Client: The target is the medium/long-chain acyl-CoA thioesterase YigI: MDMTELGRQVLASQPFSVKLGAELLRLEDGEAELKLPLTRDLLQQHGYAHGGVVSYLADNALTFAGGSALGPDVLTAEFKINYMKGARGEALLARAHTLNSGRRMAVVQCTVYAIQNSGEEVPCAVAQGTIVTRT

The starting nanobody is: QVQLQESGGGLVQPGGSLRLSCAASGLTFRIYVVSWYRQAPGKERELVATTVSLTEYKQYADSVKGRFTISRDNAKNTVSLQMNSLKPEDTAVYYCNLASWRNYKVYEYWGQGTQVTVSS

Predicted complex (target, then binder):
Amino acid sequence: MDMTELGRQVLASQPFSVKLGAELLRLEDGEAELKLPLTRDLLQQHGYAHGGVVSYLADNALTFAGGSALGPDVLTAEFKINYMKGARGEALLARAHTLNSGRRMAVVQCTVYAIQNSGEEVPCAVAQGTIVTRT
Amino acid sequence: QVQLQESGGGLVQPGGSLRLSCAASGLTFRIYVVSWYRQAPGKERELVATTVSLTEYKQYADSVKGRFTISRDNAKNTVSLQMNSLKPEDTAVYYCNLASWRNYKVYEYWGQGTQVTVSS
């Protein structure tokens, strides 16, 4: 298996990610792409993706991207997210890339997009965080 | 230095059972995706079962669901495949595979394989 396929096995092992329907599109070279189809039960009361769903996808994308450097046994130590727009569309897409990595920690950045029916990607949030090895 | 050794293959009648074992030396299973693959003559190698050692997660090919069970013993550094209700279609060489990553690189190890033959 390549790193993307190995990452898919790890994602499938996360009960919450399976519940939400998250998909790993790419994991390589310090970068991760996660997609989350937006179903009705992921929406907040005004019809946008719930902020918790947006932050979940950012968090997990940061973790996978930093994990490509550090290995599969990692945790998010912290992250900050800025919600720039209400997220409405067919799906969310998180693209994360590693800014810097050392032996036990990586600093990672992520942008979350709302994917439109047309295929257009509209930025809706940005995040940055610190990923660490559990061991 | 890292070595994987499969065992437990053999000849069995349809409906029979076998238990395959994969023992590793020079590493621990904890951070690996551990898989069993099989390859029948003239066919491509196919995934049979996977376990993600960090999470106890298990996944099976549709063709073996309900008949095969992957399990691991971290103390003995072994992974097993219990194969029940065997069919002629299960005839193949079975391989143990361990894979993980670090520093943007995948690393993986393969055993030599063990033959399973299901026939009358």

How does it sit?

Consultant: With both chains numbered sequentially, the binder's CDR2 covers the target helix bearing Gln9, Ala12 and Ser13. In CDR3, Trp101 lies among target Met3, Leu6, Val10, Ser68, Gly71 and Pro72, while Asn103 and Tyr104 make backbone hydrogen bonds to target Ala69 and Ser68, respectively. All structures and outcomes here are computed, with no assay behind them.

Client: What about Ser35→Tyr in CDR1, Val52→Ile in CDR2 and Ser100→Gly in CDR3? Val52 contacts target Gln9 and Ser13; Ser35 grazes target Met1, and Ser100 target Leu6 and Pro72.

Consultant: Predicted affinity is lower, so the start remains the baseline. Tyr35 reaches target Met1 and Gln9, but Ile52 loses target Ser13 and Trp101 loses target Val10. Added bulk may unseat the binder.

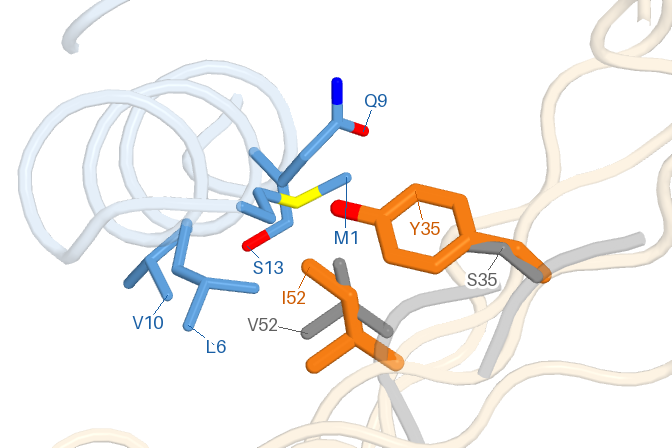
Val52→Ile and Ser35→Tyr near target Met1, Gln9 and Ser13, with old side chains gray, new ones orange and target residues blue. Each close-up shows one of several predicted models, with close polar atoms joined by dashes; a bond that most other predictions lack is treated as absent in the text.

Client: And Arg30→Tyr in CDR1 with Leu54→Tyr in CDR2? Arg30 salt-bridges target Asp73 near the like-charged target Arg134; Leu54 brushes that aspartate.

Consultant: The pair is predicted to be tolerated, without gain, so the baseline stays. Tyr30 hydrogen-bonds to both charged residues, and Tyr54 rests on target Pro72 and Asp73. Losing the salt bridge may offset these contacts and the relieved repulsion.

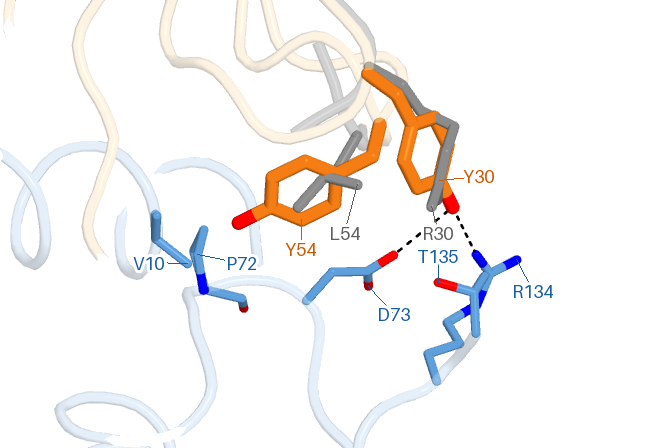
Leu54→Tyr and Arg30→Tyr near target Pro72, Asp73 and Arg134.

Client: Take Arg30→Thr, Val34→Met and Tyr104→Asn. CDR1's Val34 has no stable contact; Tyr104 lies against target Asp29, Gly30, Ser68 and Ala69 and hydrogen-bonds to target Ser101.

Consultant: A predicted gain makes this the baseline. Thr30 and Met34 make no lasting contact. Asn104 loses target Ser101 but adds hydrogen bonds to target Ser68 and the Gly30 and Ala69 backbones. A compact amide probably suits these exposed polar groups, though the edits share the credit.

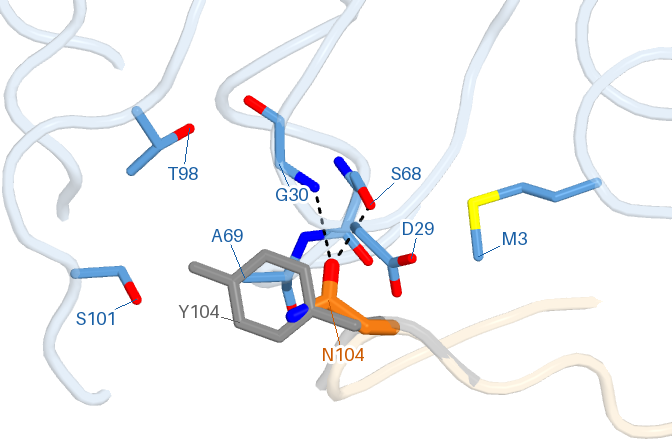
Tyr104→Asn near target Asp29, Gly30, Ser68 and Ala69.

Client: What of Tyr32→Trp in CDR1 and Val106→Lys in CDR3? Tyr32 touches target Val10, Pro72 and Asp73; Val106 covers target Asp2, Met3 and Leu6.

Consultant: The predicted loss is large. Trp32 keeps the same partners. Lys106 bonds to the target's Met1 backbone but abandons its Asp2 and Met3; a charge may fit this largely hydrophobic patch poorly.

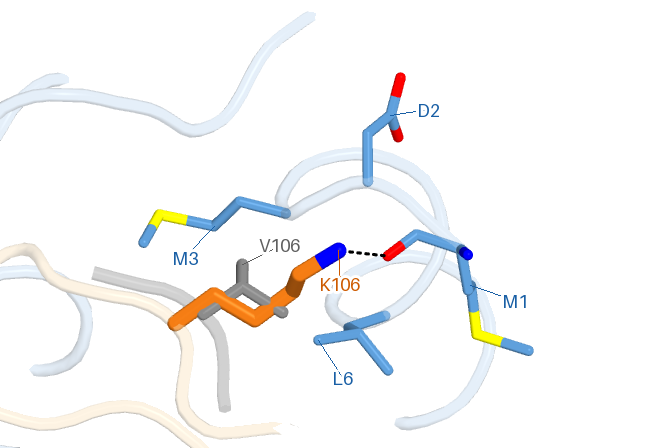
Val106→Lys near target Met1, Asp2, Met3 and Leu6.

Client: Consider Thr30→Arg, Glu56→Asp in CDR2 and Asn104→Tyr. Only Asn104 has steady contacts, around target Gly30, Ser68 and Ala69.

Consultant: This is predicted to impair binding. Arg30 and Asp56 find no stable partner. Tyr104 regains target Ser101 but lacks the amide's hydrogen bonds, consistent with asparagine suiting this spot.

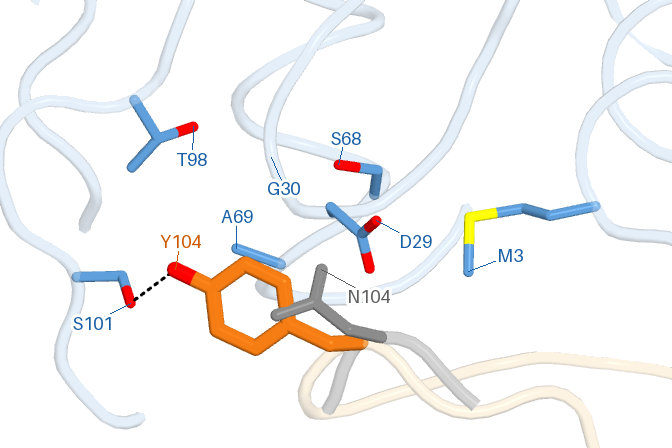
Asn104→Tyr near target Gly30, Ser68, Ala69 and Ser101.

Client: How about Trp101→Phe, Arg102→Leu and Asn104→Val in CDR3? Beyond its nonpolar contacts, Trp101 bonds to the target's Gly67 backbone. Arg102 skims target residues 68–70, and Asn104 has its polar network.

Consultant: Predicted affinity is far lower. The pose shifts, and none of these positions holds a steady contact. Phenylalanine and valine lack side-chain hydrogen-bond donors, so the loop probably loses its anchors.

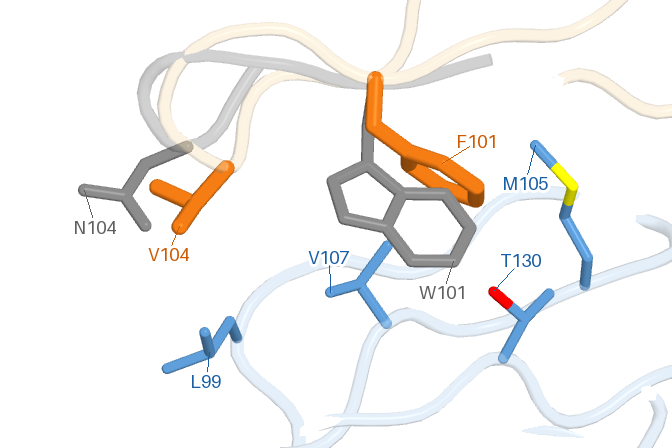
Trp101→Phe and Asn104→Val near target Leu99, Met105, Val107 and Thr130, with the old binder overlaid on the new pose.

Client: And Tyr57→Ser in CDR2 with Ala99→Met in CDR3? Tyr57 hydrogen-bonds to target Gln9 and covers Ala12 and Ser13; Ala99 touches target Leu6.

Consultant: They are predicted to be very damaging. Met99 adds target Met1, but Ser57 and Val52 lose hold of the helix. Serine seems too short to replace the ring.

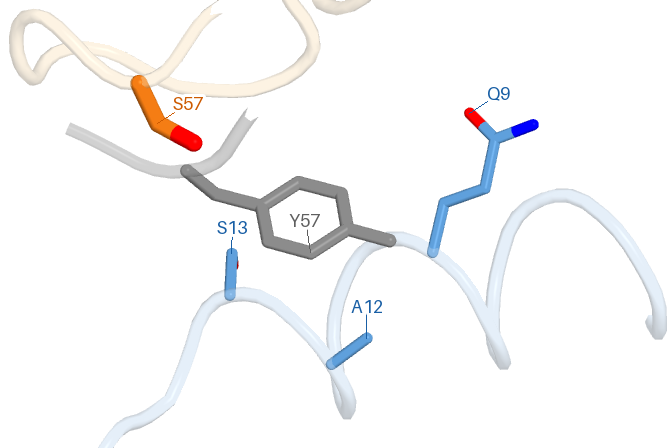
Tyr57→Ser near target Gln9, Ala12 and Ser13.

Client: What about Ala99→Trp and Asn104→Gln, changing the target Leu6 contact and the polar network?

Consultant: This candidate brings a large predicted loss. Trp99 trades target Leu6 for Met1 and Asp2, while Gln104 holds target Ala69 and Ser101 but loses Gly30 and Ser68. Both may be too big for the original seating.

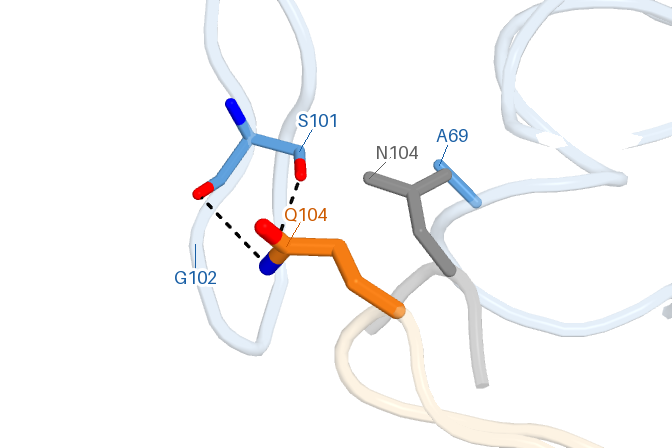
Asn104→Gln near target Ala69 and Ser101, with the old binder overlaid on the new pose.

Client: Take Val52→Ile, Leu54→Phe and CDR3's Glu108→Lys. Val52 meets target Gln9 and Ser13, Leu54 grazes target Asp73 and Arg134, and Glu108 bonds to the target's Met1 backbone.

Consultant: Predicted affinity drops. Phe54 lies on target Pro72 and Asp73, and Lys108 keeps the backbone bond. Ile52 exchanges target Ser13 for Val10, and Tyr57 loses its hydrogen bond, perhaps because isoleucine displaces CDR2.

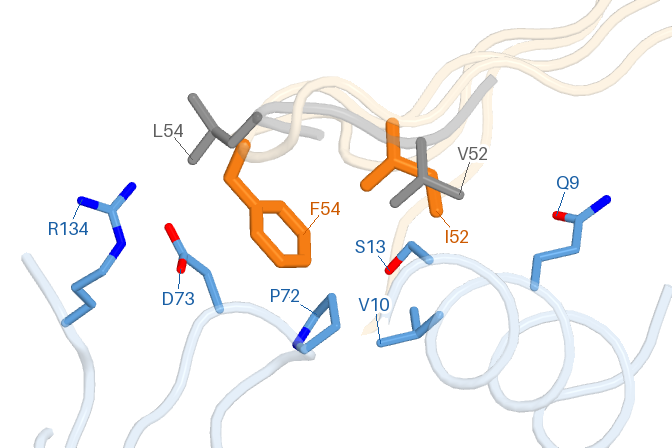
Val52→Ile and Leu54→Phe near target Gln9, Val10, Ser13, Pro72 and Asp73.

Client: And Leu54→Gly, Asn103→Arg and Asn104→Tyr? Leu54 makes only glancing contact, Asn103 pairs with the target's Ala69 backbone, and Asn104 has its network.

Consultant: These are predicted to impair binding. Gly54 has no stable partner, and Tyr104 again lacks the amide's bonds. Binder Arg103 keeps the backbone pairing but meets the target's own Arg103, where like charges may repel.

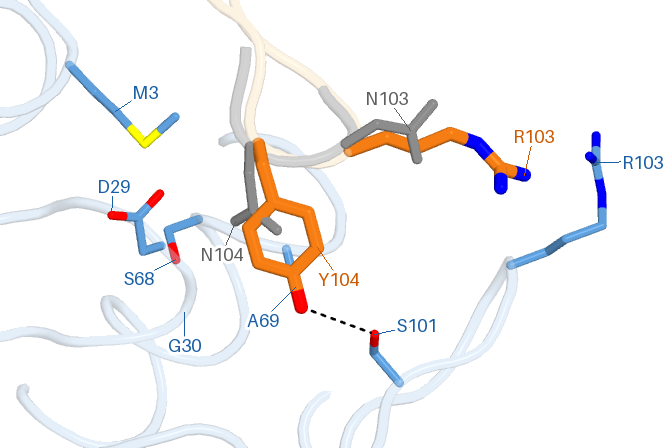
Asn104→Tyr and Asn103→Arg near target Ser68, Ala69, Ser101 and Arg103.

Client: What of Arg102→Gly and Lys105→Arg in CDR3? Arg102 skims target Ser68, Ala69 and Leu70; Lys105 brushes target Met3.

Consultant: The pair is predicted to be advantageous and becomes the baseline. Both positions still touch only lightly, and framework Leu47 gains target Met1. The contacts explain little; glycine may ease the turn beside Trp101.

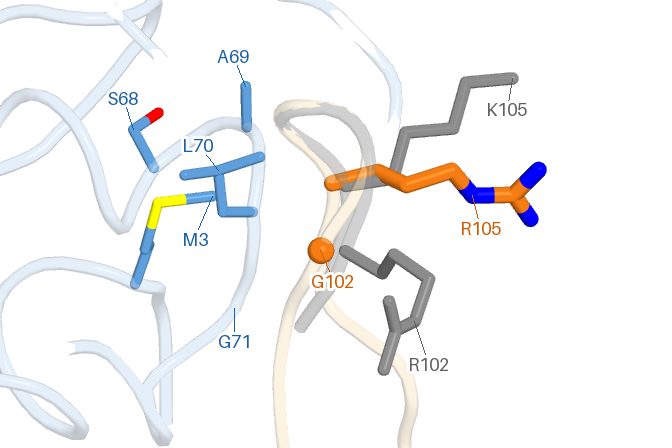
Arg102→Gly and Lys105→Arg near target Met3, Ser68, Ala69 and Gly71.

Client: Consider Ser100→Val and Arg105→Phe. Ser100 grazes target Leu6 and Pro72, and Arg105 target Met3.

Consultant: Predicted affinity falls steeply, and the model finds no reliable placement. Contacts therefore offer no explanation, though these hydrophobic residues might distort CDR3.

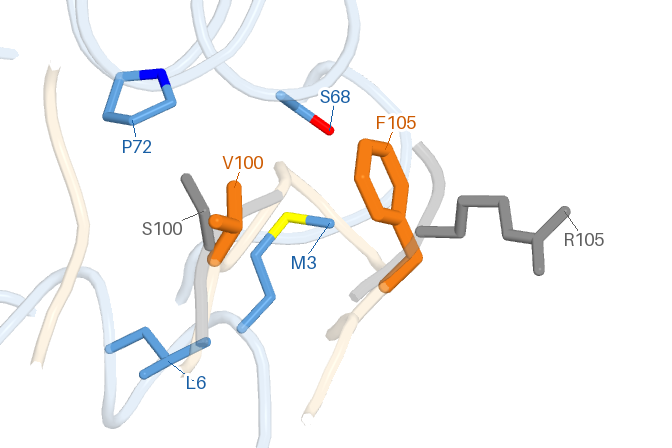
Ser100→Val and Arg105→Phe near target Met3, Leu6, Ser68 and Pro72, with the candidate overlaid on the earlier pose.

Client: How about Thr30→Tyr and Tyr57→Gly? In this baseline, Thr30 hydrogen-bonds to target Asp73, and Tyr57 spans target Gln9, Ala12 and Ser13.

Consultant: There is a large predicted loss. Tyr30 has no lasting partner, and Gly57 merely brushes target Ser13. Binder Thr50 and Gln59 gain helix contacts, apparently too little to replace the ring.

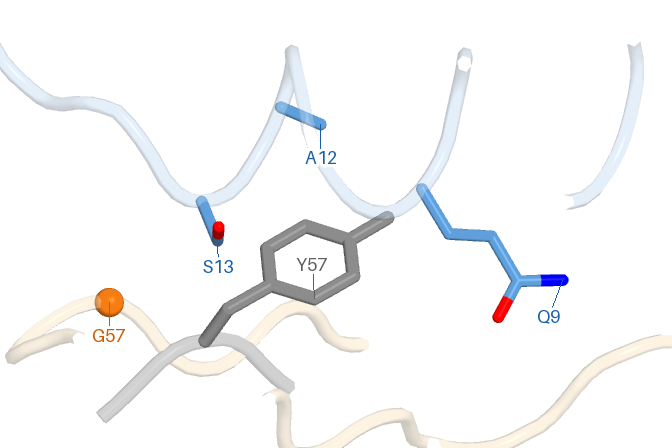
Tyr57→Gly near target Gln9, Ala12 and Ser13.

Client: And Thr30→Val, Tyr57→Asn and Ala99→Asp, altering the contacts with target Asp73, the Gln9 helix and Leu6?

Consultant: Together they are predicted to be severely damaging. Val30 touches target Asp73 without a hydrogen bond. Asn57 bonds to target Ser13 and the Gln9 backbone, and Asp99 to the target's Met1 backbone. Those bonds may not repay losing aromatic surface and placing a charge against target Leu6.

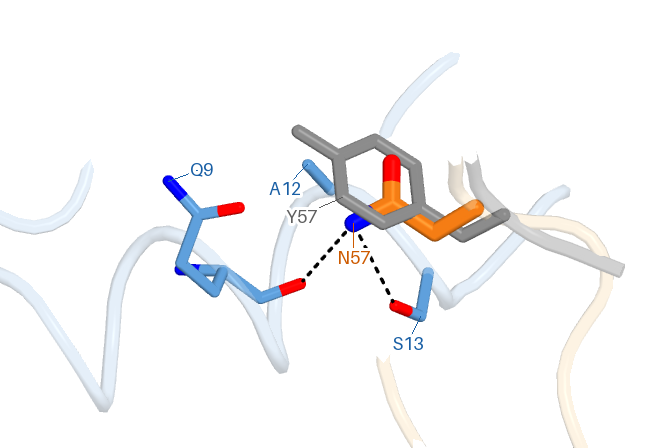
Tyr57→Asn near target Gln9, Ala12 and Ser13.

Client: What about Thr50→Asn in CDR2, Asn103→Val and Arg105→Ser? They respectively contact target Gln9, pair with the target's Ala69 backbone and graze target Met3.

Consultant: Predicted affinity is much lower. Asn50 hydrogen-bonds to target Gln9 and Ser105 still grazes target Met3, but Val103 loses the backbone pairing. Its branched side chain may disfavor the loop's shape.

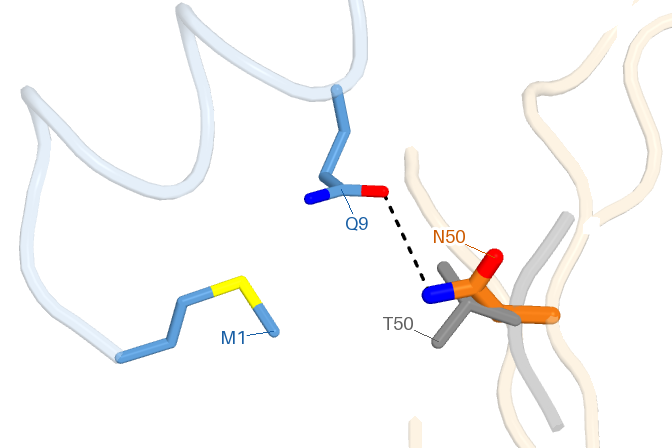
Thr50→Asn near target Met1 and Gln9.

Client: Which design is best overall?

Consultant: The baseline carrying Arg30→Thr, Val34→Met, Arg102→Gly, Tyr104→Asn and Lys105→Arg, with a confidently modelled interface and far higher predicted affinity than the start: QVQLQESGGGLVQPGGSLRLSCAASGLTFTIYVMSWYRQAPGKERELVATTVSLTEYKQYADSVKGRFTISRDNAKNTVSLQMNSLKPEDTAVYYCNLASWGNNRVYEYWGQGTQVTVSS

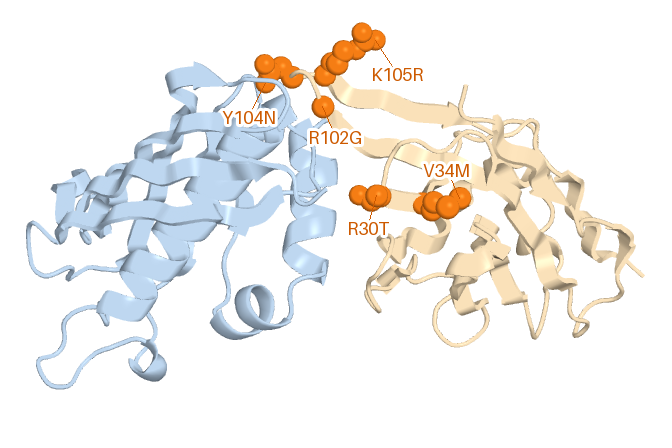
The final complex, with the target pale blue, the binder pale orange and side chains differing from the start as orange spheres.

Client: What does this target want from a binder?

Consultant: The predictions favor Trp101 set among target Met3, Leu6 and Val10 and bonded to the target's Gly67 backbone, with Asn103 and Asn104 supplying hydrogen bonds around target Ser68 and Ala69. They favor aromatic Tyr57 and compact Val52 on the Gln9 helix, and small, nonpolar Ala99 and Val106 against target Leu6. Thr30, Gly102 and Arg105 appear to suit the rim.

Every candidate combines edits, so single-position lessons remain inferences. The predictions argue against shrinking 57 or 101, enlarging 52, 99 or 104, putting charge against target Leu6, and adding hydrophobic residues at 100 and 105 together.